The starting design was a 118-residue nanobody modelled against a predicted phosphoribosyltransferase from Prochlorococcus, which it touched mainly through two of its binding loops, CDR2 and CDR3.

Target sequence: MRLLSWEEFNSCVQKIAYLCRDKDFSGVYGVPRGGLCLAVSISHILRIPFLQDPAPNSLVVDDVYETGLTLDTFREIPDVTAFVWLSKVECGWWNAIEVCAPEEWIVFPWEEPLFAKEEEEFYRLNRN

Starting nanobody sequence: EVQLVESGGGVVQPGGSLRLSCAASGFTFSEYVMAWYRQAAGIERELIASINTLSYTFYVDSVKGRFTISRDNSENTMYLQMNSLRAEDTGLYYCARVLSSRGGVLYWGQGTLVTVSS

Folding the sequences together gives this model.
Amino acid sequence: MRLLSWEEFNSCVQKIAYLCRDKDFSGVYGVPRGGLCLAVSISHILRIPFLQDPAPNSLVVDDVYETGLTLDTFREIPDVTAFVWLSKVECGWWNAIEVCAPEEWIVFPWEEPLFAKEEEEFYRLNRN
Amino acid sequence: EVQLVESGGGVVQPGGSLRLSCAASGFTFSEYVMAWYRQAAGIERELIASINTLSYTFYVDSVKGRFTISRDNSENTMYLQMNSLRAEDTGLYYCARVLSSRGGVLYWGQGTLVTVSS
């Protein structure tokens, strides 16, 4: 189990903002719930709108990419850019701050460790 | 209790069409990403399409342009319109509720059988 800190979150947000600094985005959309903290922070740093719905030329952010079941639904939005904190697979059309092992058990700073542990155990025992 | 019930499967000729439905109950349907998977004999289930809470969609290449996923949140129902069906589309089609942040699947329907025979 890898516990991510709020300091690491802050570093992640600064890196995304730096990499995106020269792009003129229409705004940032966070994939609920895990992408919301990233989206709020990036909206403030880049001074772009926080979007309730992604739009053409927008930045879409999420905490983790594993299967793409959610993030890939935004792929066809014109000129969309996607960033995640961690990707459990090599990046394709999206960007990641870090690529990590597929088996790695991640707990984000906004999650309660014991509750997150229970959810992950339930998911692993009950996945197909 | 979460329940997903698929319907609309059947036997169809190549080039034909079918519309699948997934009736959902036991959860707030509008708050979840939903997906269709299919399983051919002797093969693991494979994702074919997903639809998020904003009705944005993703399709695997093998069905893109032929299949249309949709949802009606007022009826708690997801649909799959399948056109230009091919023999390789034969299989058991499953409705799935997606875990939002992890992207995995925890809840499956019973499946509805689609047979495309020449």
């Amino acid at each position: 189990m890898r516990l991510l800190s709020w300091e690491e979150f802050n570093s992640c947000v600064q890196k995304i903002a730096y990499l995106c600094r020269d792009k003129d985005f229409s705004g940032v959309y966070g994939v609920p719930r895990g992408g919301l903290c990233l989206a709020v922070s990036i909206s403030h740093i880049l001074r772009i709108p926080f979007l309730q719905d992604p739009a053409p030329n927008s930045l879409v952010v999420d905490d983790v990419y594993e299967t793409g079941l959610t993030l890939d639904t935004f792929r066809e939005i014109p000129d969309v850019t996607a960033f995640v904190w961690l990707s459990k697979v090599e990046c394709g059309w999206w960007n990641a701050i870090e690529v990590c092992a597929p088996e790695e058990w991640i707990v984000f700073p906004w999650e309660e460790p014991l509750f997150a542990k229970e959810e992950e155990e339930f998911y692993r025992l009950n996945r197909n | 209790e979460v329940q997903l019930v698929e319907s609309g499967g059947g036997v169809v000729q190549p080039g034909g069409s079918l519309r699948l439905s997934c009736a959902a109950s036991g959860f707030t349907f509008s708050e979840y990403v939903m997906a269709w998977y299919r399983q051919a004999a002797g093969i693991e289930r494979e994702l074919i399409a997903s639809i998020n809470t904003l009705s944005y969609t993703f399709y695997v290449d093998s069905v893109k342009g032929r299949f249309t996923i949709s949802r009606d949140n007022s009826e708690n129902t997801m649909y799959l319109q399948m056109n230009s069906l091919r023999a390789e589309d034969t299989g058991l089609y499953y409705c799935a509720r997606v875990l939002s942040s992890r992207g995995g699947v925890l809840y499956w329907g019973q499946g509805t059988l689609v047979t495309v025979s020449s």

Residues are numbered sequentially along each chain, not by an antibody scheme. In CDR2, Asn52, Leu54, Tyr56 and Phe58 covered a patch that included the target's Pro54, Thr73 and Phe74. CDR3 reached the target's Glu111 and a helix carrying Phe122 and Tyr123, while several parts of the nanobody converged on the target's Leu69 and Thr70. All structures and binding changes described here are computational predictions, not experimental observations. Each design was made from the running best and compared with it.

The first design changed valine 105 to aspartate in CDR3, where the valine only grazed the target's Leu69, Tyr123 and Arg127. It ranked far lower than the start, and the nanobody could not be placed reliably on the target. A likely reason is that a charged group is costly in a partly sheltered spot beside a leucine.

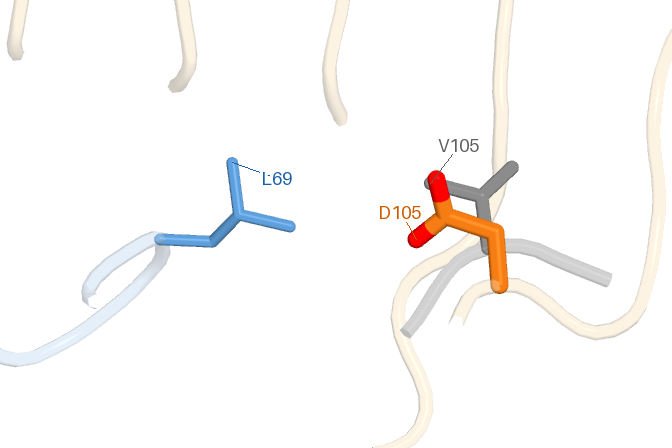
Valine 105 to aspartate beside the target's Leu69, with the old side chain in gray, the new one in orange and target residues in blue. The close-ups each come from a single predicted structure, whose polar contacts are dashed; a bond that most other predictions lack is treated as absent in the text.

Next came glycine 104 to alanine, at a position in light contact with the target's Thr67, Leu69 and Tyr123. The modelled interface deteriorated sharply, and no dependable arrangement of the complex emerged. The loop may need a backbone shape that glycine adopts easily, or may lack room for a methyl group.

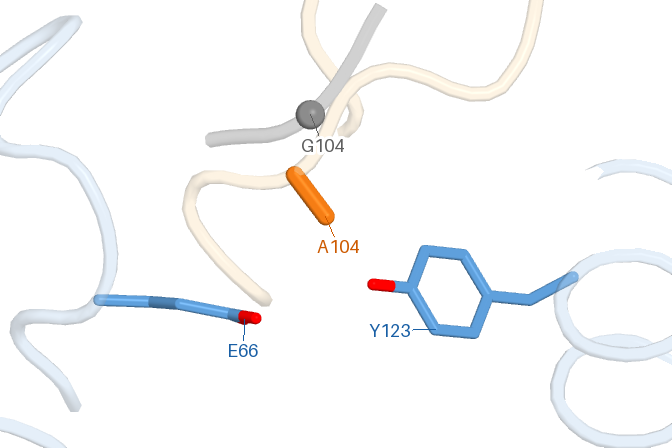
Glycine 104 to alanine, with the target's Glu66 and Tyr123.

In CDR2, tyrosine 56 to isoleucine replaced a ring that lay against the target's Pro54, Thr73, Phe74 and Ile77. The tyrosine also hydrogen-bonded to the target's Asp53 and the backbone of Pro54. This design was a much poorer predicted binder, with no trustworthy placement. Isoleucine is hydrophobic, but probably lacked the reach and broad face to cover this patch.

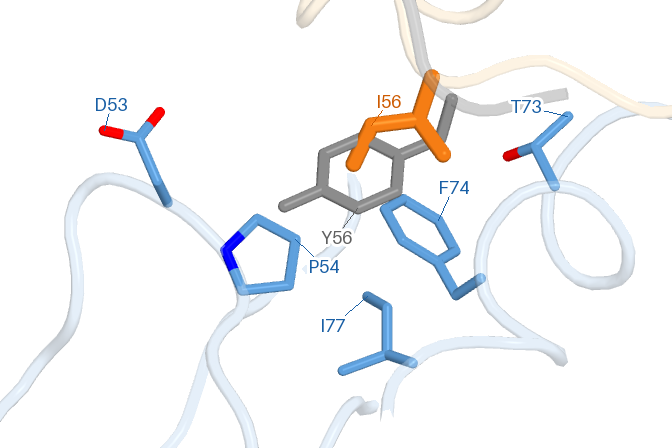
Tyrosine 56 to isoleucine among the target's Asp53, Pro54, Thr73, Phe74 and Ile77.

The mutation of leucine 54 to serine altered a CDR2 residue resting on the target's Tyr29, Asp53 and Pro54. The design ranked far lower, and its position on the target was uncertain. A small polar side chain presumably gave up the nonpolar packing that leucine supplied.

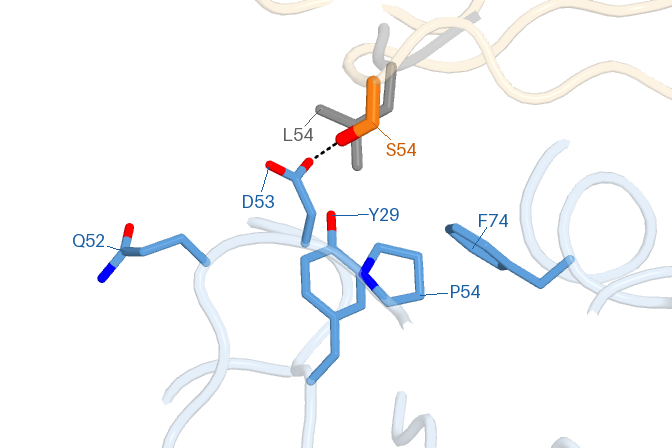
Leucine 54 to serine near the target's Tyr29, Asp53, Pro54 and Phe74.

In CDR1, valine 33 to isoleucine lengthened a side chain that touched the target's Thr70. The modelled interface deteriorated greatly, leaving no reliable complex to inspect. So large a response to one added carbon suggests a tight fit, although no contacts were available to confirm it.

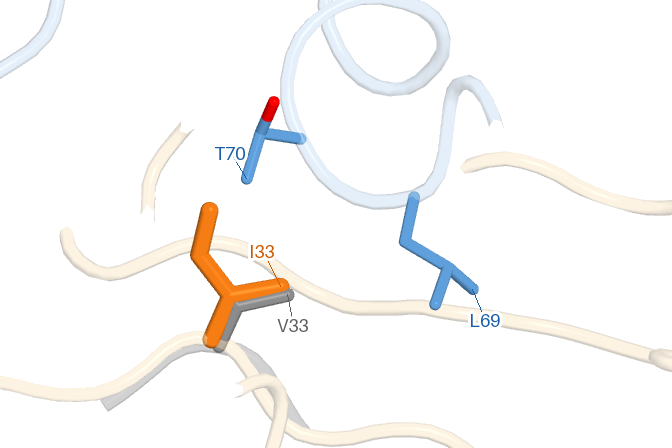
Valine 33 to isoleucine, with the target's Leu69 and Thr70.

Another design changed tyrosine 56 to asparagine, again replacing the ring that spanned the target's Pro54, Thr73, Phe74 and Ile77. It ranked far below the start, which remained the running best, and could not be positioned with confidence. Neither a hydrogen-bonding amide nor a hydrophobic isoleucine could stand in for tyrosine, which points to the size and shape of the ring.

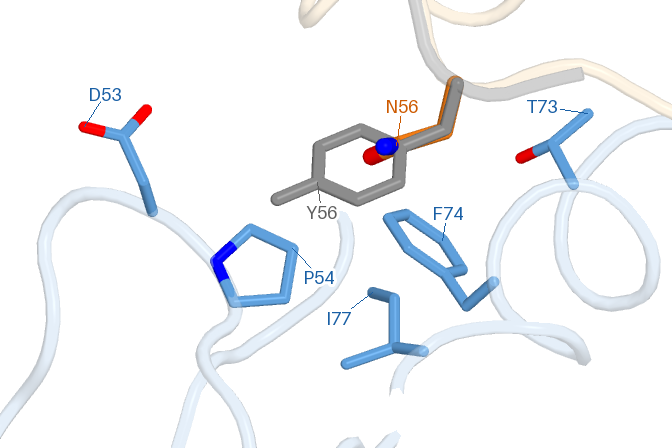
Tyrosine 56 to asparagine, with the target's Asp53, Pro54, Thr73, Phe74 and Ile77.

The mutation of threonine 53 to tryptophan involved a CDR2 residue with no consistent target contact. The design was a far better predicted binder and became the running best. Trp53 packed against the target's Val31, Pro32, Thr70 and Phe74 and hydrogen-bonded to its Tyr29. Meanwhile, the nanobody's Leu54 lost contact with that tyrosine, and its Ser50 lost a hydrogen bond to the backbone of the target's Leu69. The indole ring apparently filled a largely nonpolar hollow beyond threonine's reach, more than repaying those losses.

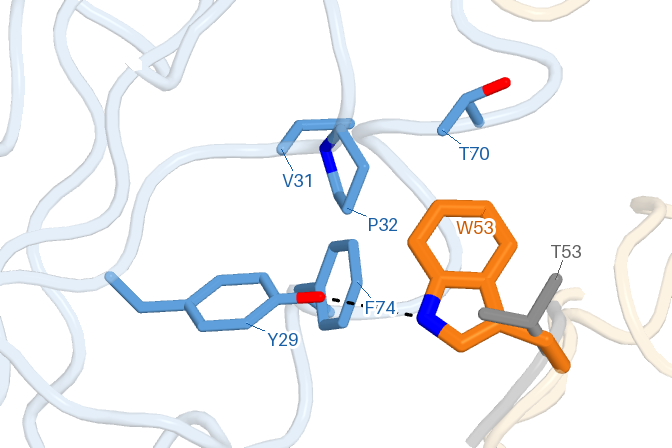
Threonine 53 to tryptophan among the target's Tyr29, Val31, Pro32, Thr70 and Phe74.

With Trp53 carried forward, threonine 57 to valine changed a CDR2 residue that only brushed the target's Asp72 and Thr73. The ranking was essentially unchanged, and the mutation was not kept. Valine stayed at the fringe of the target's Thr73, and the nanobody's Ser50 regained its hydrogen bond. An exchange of similar shapes probably mattered little at so peripheral a position.

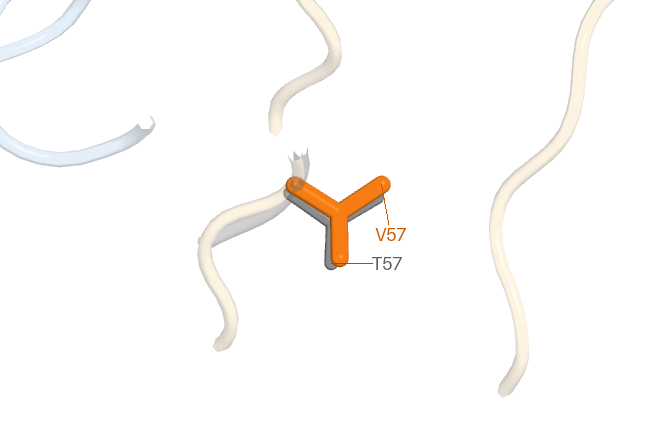
Threonine 57 to valine, with no target residue close enough to be drawn.

In CDR3, arginine 102 to asparagine replaced a residue that formed a salt bridge with the target's Glu111 and a hydrogen bond to the backbone of its Ile106. The design ranked lower. Asn102 touched the target's Trp105 instead, and the nanobody's Leu54 lost contact with the target's Asp53. The short, neutral amide seemingly could not make up for arginine's charge and reach.

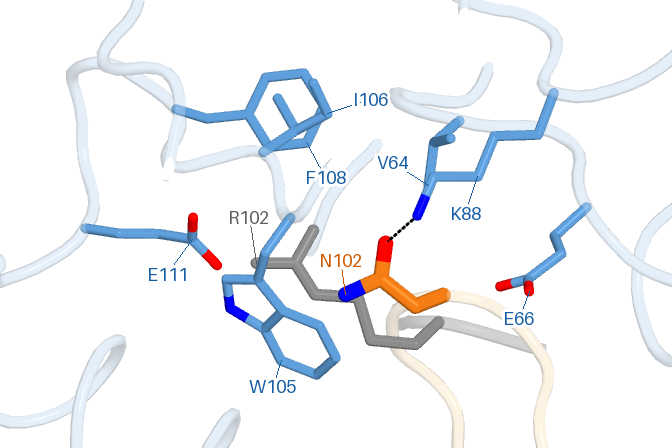
Arginine 102 to asparagine, with target residues including Trp105, Ile106, Phe108 and Glu111.

Changing arginine 102 to histidine put a ring in place of the same partner of the target's Glu111 and Ile106. The result was a poorer predicted binder than the running best. His102 hydrogen-bonded to the target's Glu120 and packed against it and Tyr123, but kept neither original interaction. In CDR2, Trp53 and Leu54 lost their respective contacts with the target's Phe74 and Asp53. Histidine, shorter and mostly uncharged, was probably a weaker match for this acidic site.

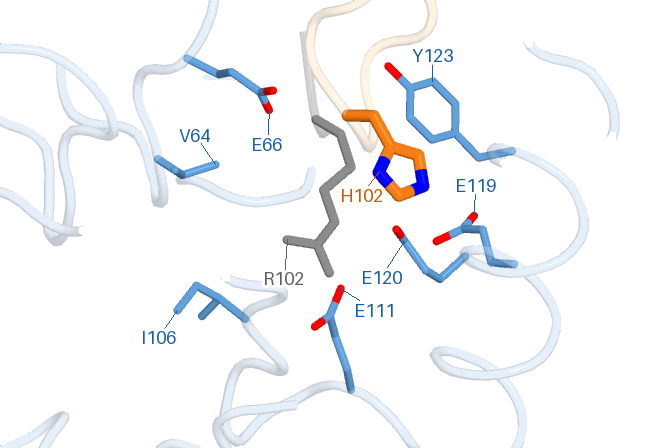
Arginine 102 to histidine, with target residues including Ile106, Glu111, Glu120 and Tyr123.

At the beginning of CDR2, serine 50 to valine altered a residue now in only light contact with the target's Leu69 and Thr73. The modelled interface improved, and Val50 joined Trp53 in the running best. Valine packed against both target residues, suggesting that a small nonpolar group suited the gap better than a hydroxyl. Elsewhere, the nanobody's Arg102 gained a salt bridge to the target's Glu120, while its Leu54 ceased to pack against the target's Asp53.

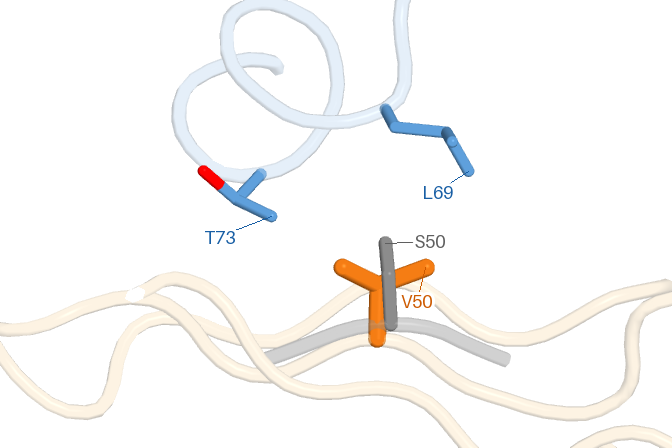
Serine 50 to valine beside the target's Leu69 and Thr73.

The following design changed valine 50 to phenylalanine, enlarging the side chain that sat against the target's Leu69 and Thr73. It ranked far lower and yielded no credible placement. The space that accommodated valine was probably too small for an aromatic ring.

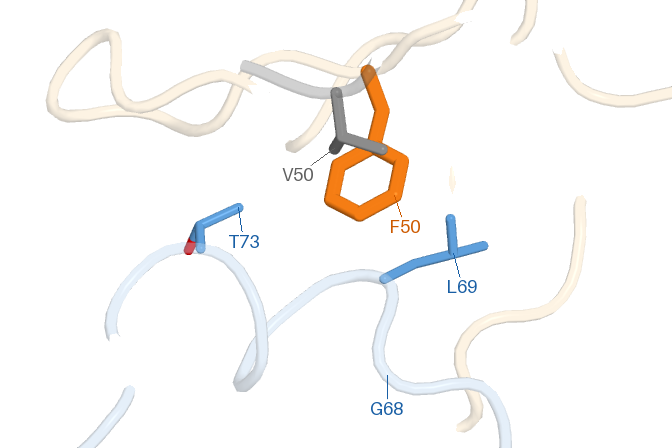
Valine 50 to phenylalanine, with the target's Gly68, Leu69 and Thr73.

The mutation of leucine 54 to valine shortened a residue whose remaining packing partner was the target's Pro54. This was a much poorer predicted binder. Val54 lost that contact and merely skimmed the target's Asp53. Together with the serine result, this suggests that the position needed leucine's length as well as a nonpolar surface.

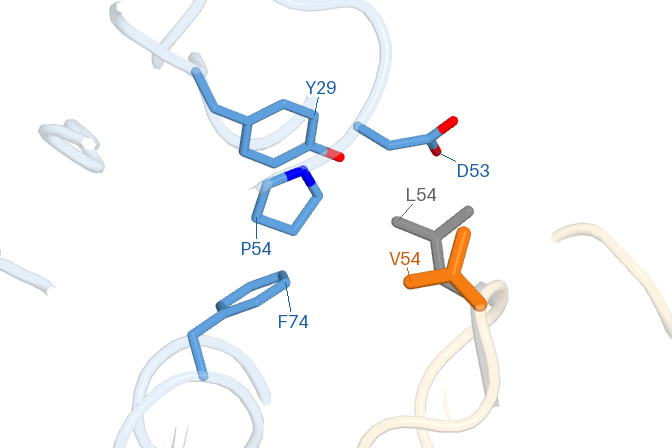
Leucine 54 to valine near the target's Tyr29, Asp53, Pro54 and Phe74.

In CDR3, leucine 99 to isoleucine moved the branch point of a side chain lying against the target's Tyr123. The design ranked about level with the running best, so leucine stayed. Isoleucine made the same contact, which apparently tolerated either shape.

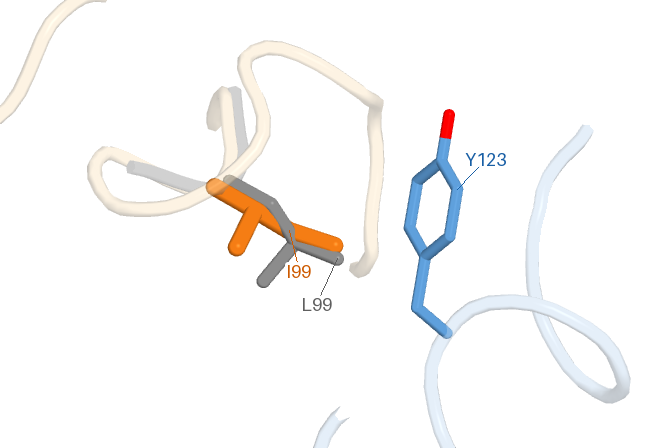
Leucine 99 to isoleucine beside the target's Tyr123.

Further along CDR3, glycine 103 to tyrosine added a side chain where the backbone hydrogen-bonded to the target's Tyr123. The design ranked higher and became the running best. Tyr103 lay against Glu119, Glu120 and Tyr123 on the target helix and hydrogen-bonded to Glu120. The nanobody's Gly104 took over the backbone bond to the target's Tyr123, while its Ser101 and Arg102 gained packing against the target's Thr70 and Val64, respectively. The benefit may have come both from covering the helix and from settling the surrounding loop.

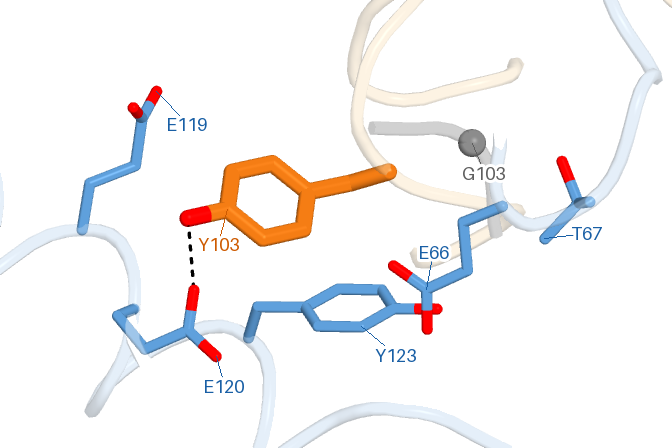
Glycine 103 to tyrosine, with the target's Glu66, Thr67, Glu119, Glu120 and Tyr123.

Back in CDR2, asparagine 52 to leucine replaced a residue that hydrogen-bonded to the target's Thr73 and packed against it and Phe74. The modelled interface deteriorated severely, and the nanobody had no well-defined placement. Leucine is similar in size but its side chain cannot hydrogen-bond, so the polar amide was probably important.

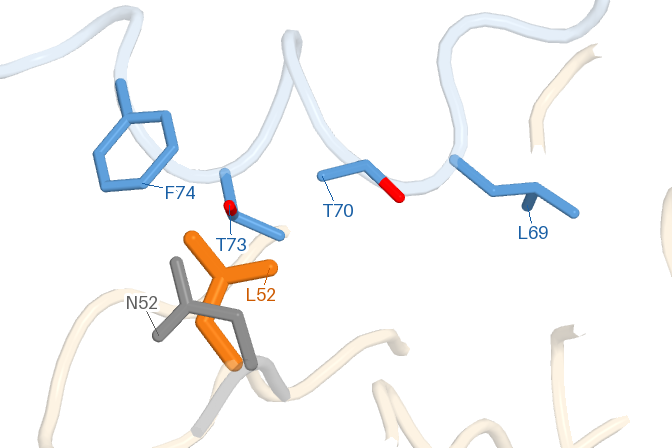
Asparagine 52 to leucine, laid onto the earlier design's pose, with the target's Leu69, Thr70, Thr73 and Phe74.

The mutation of arginine 102 to tryptophan replaced a residue that by now paired with the target's Glu111 and Glu120, bonded to the backbone of its Ile106 and touched its Val64 and Phe108. The design ranked far lower. Trp102 only packed against the target's Val64 and Glu120. Although the backbone of the nanobody's Tyr103 took the bond to the target's Tyr123 from neighbouring Gly104, the nanobody's Ser101 and Leu106 lost contact with the target's Thr70 and Arg127, respectively. As with asparagine and histidine, the likely problem was the loss of a long, positively charged side chain.

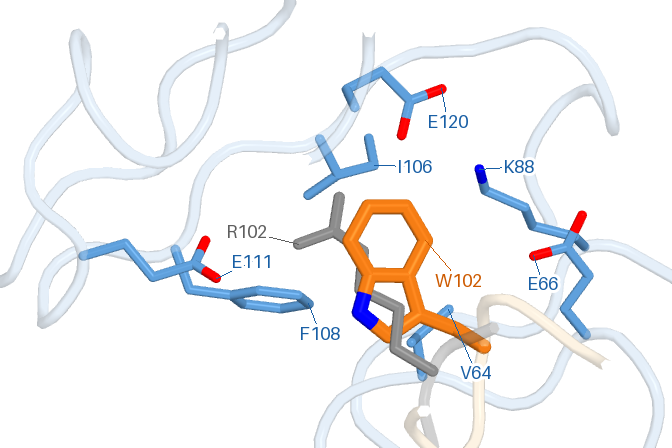
Arginine 102 to tryptophan, with target residues including Val64, Ile106, Phe108, Glu111 and Glu120.

Changing asparagine 52 to arginine placed a longer, charged residue where the amide had met the target's Thr73 and Phe74. The design was a far poorer predicted binder, without a reliable model of the complex. Arginine can donate hydrogen bonds, so this result and the leucine result together suggest a need for a side chain that is both compact and polar.

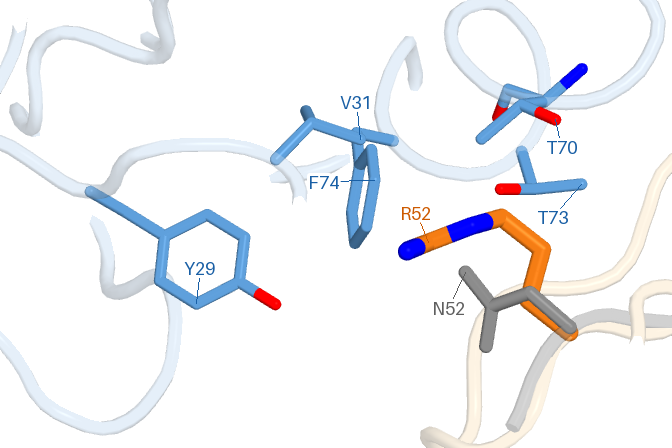
Asparagine 52 to arginine, laid onto the earlier design's pose, with the target's Tyr29, Val31, Thr70, Thr73 and Phe74.

The best design overall combined threonine 53 to tryptophan, serine 50 to valine and glycine 103 to tyrosine. It ranked far higher than the start, and its interface was predicted with confidence.

Final nanobody sequence: EVQLVESGGGVVQPGGSLRLSCAASGFTFSEYVMAWYRQAAGIERELIAVINWLSYTFYVDSVKGRFTISRDNSENTMYLQMNSLRAEDTGLYYCARVLSSRYGVLYWGQGTLVTVSS

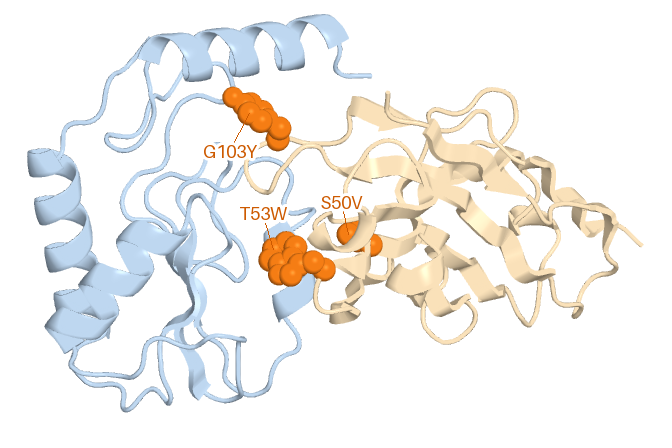
The whole final complex, with the target in pale blue, the nanobody in pale orange and the side chains that differ from the start as orange spheres.

Against this target, the predictions favor a CDR2 that closely fits the largely nonpolar surface around the target's Thr73 and Phe74. On the nanobody, that means tryptophan at 53, a small hydrophobic residue at 50, a compact hydrogen-bonding amide at 52, leucine's reach at 54 and tyrosine's ring at 56. In CDR3 they favor arginine at 102, paired with the target's Glu111 and Glu120, and tyrosine at 103 against the helix bearing the target's Tyr123. Nanobody positions 57 and 99 tolerated conservative mutations without gain.

The predictions disfavor added bulk at nanobody positions 33 and 104, an aromatic ring at 50, a negative charge at 105, shorter side chains at 54 and 56, and loss of the amide at 52 or the positive charge at 102. They favor large side chains where target surface lies uncovered within reach, and keeping the existing size and chemistry where the fit is already close.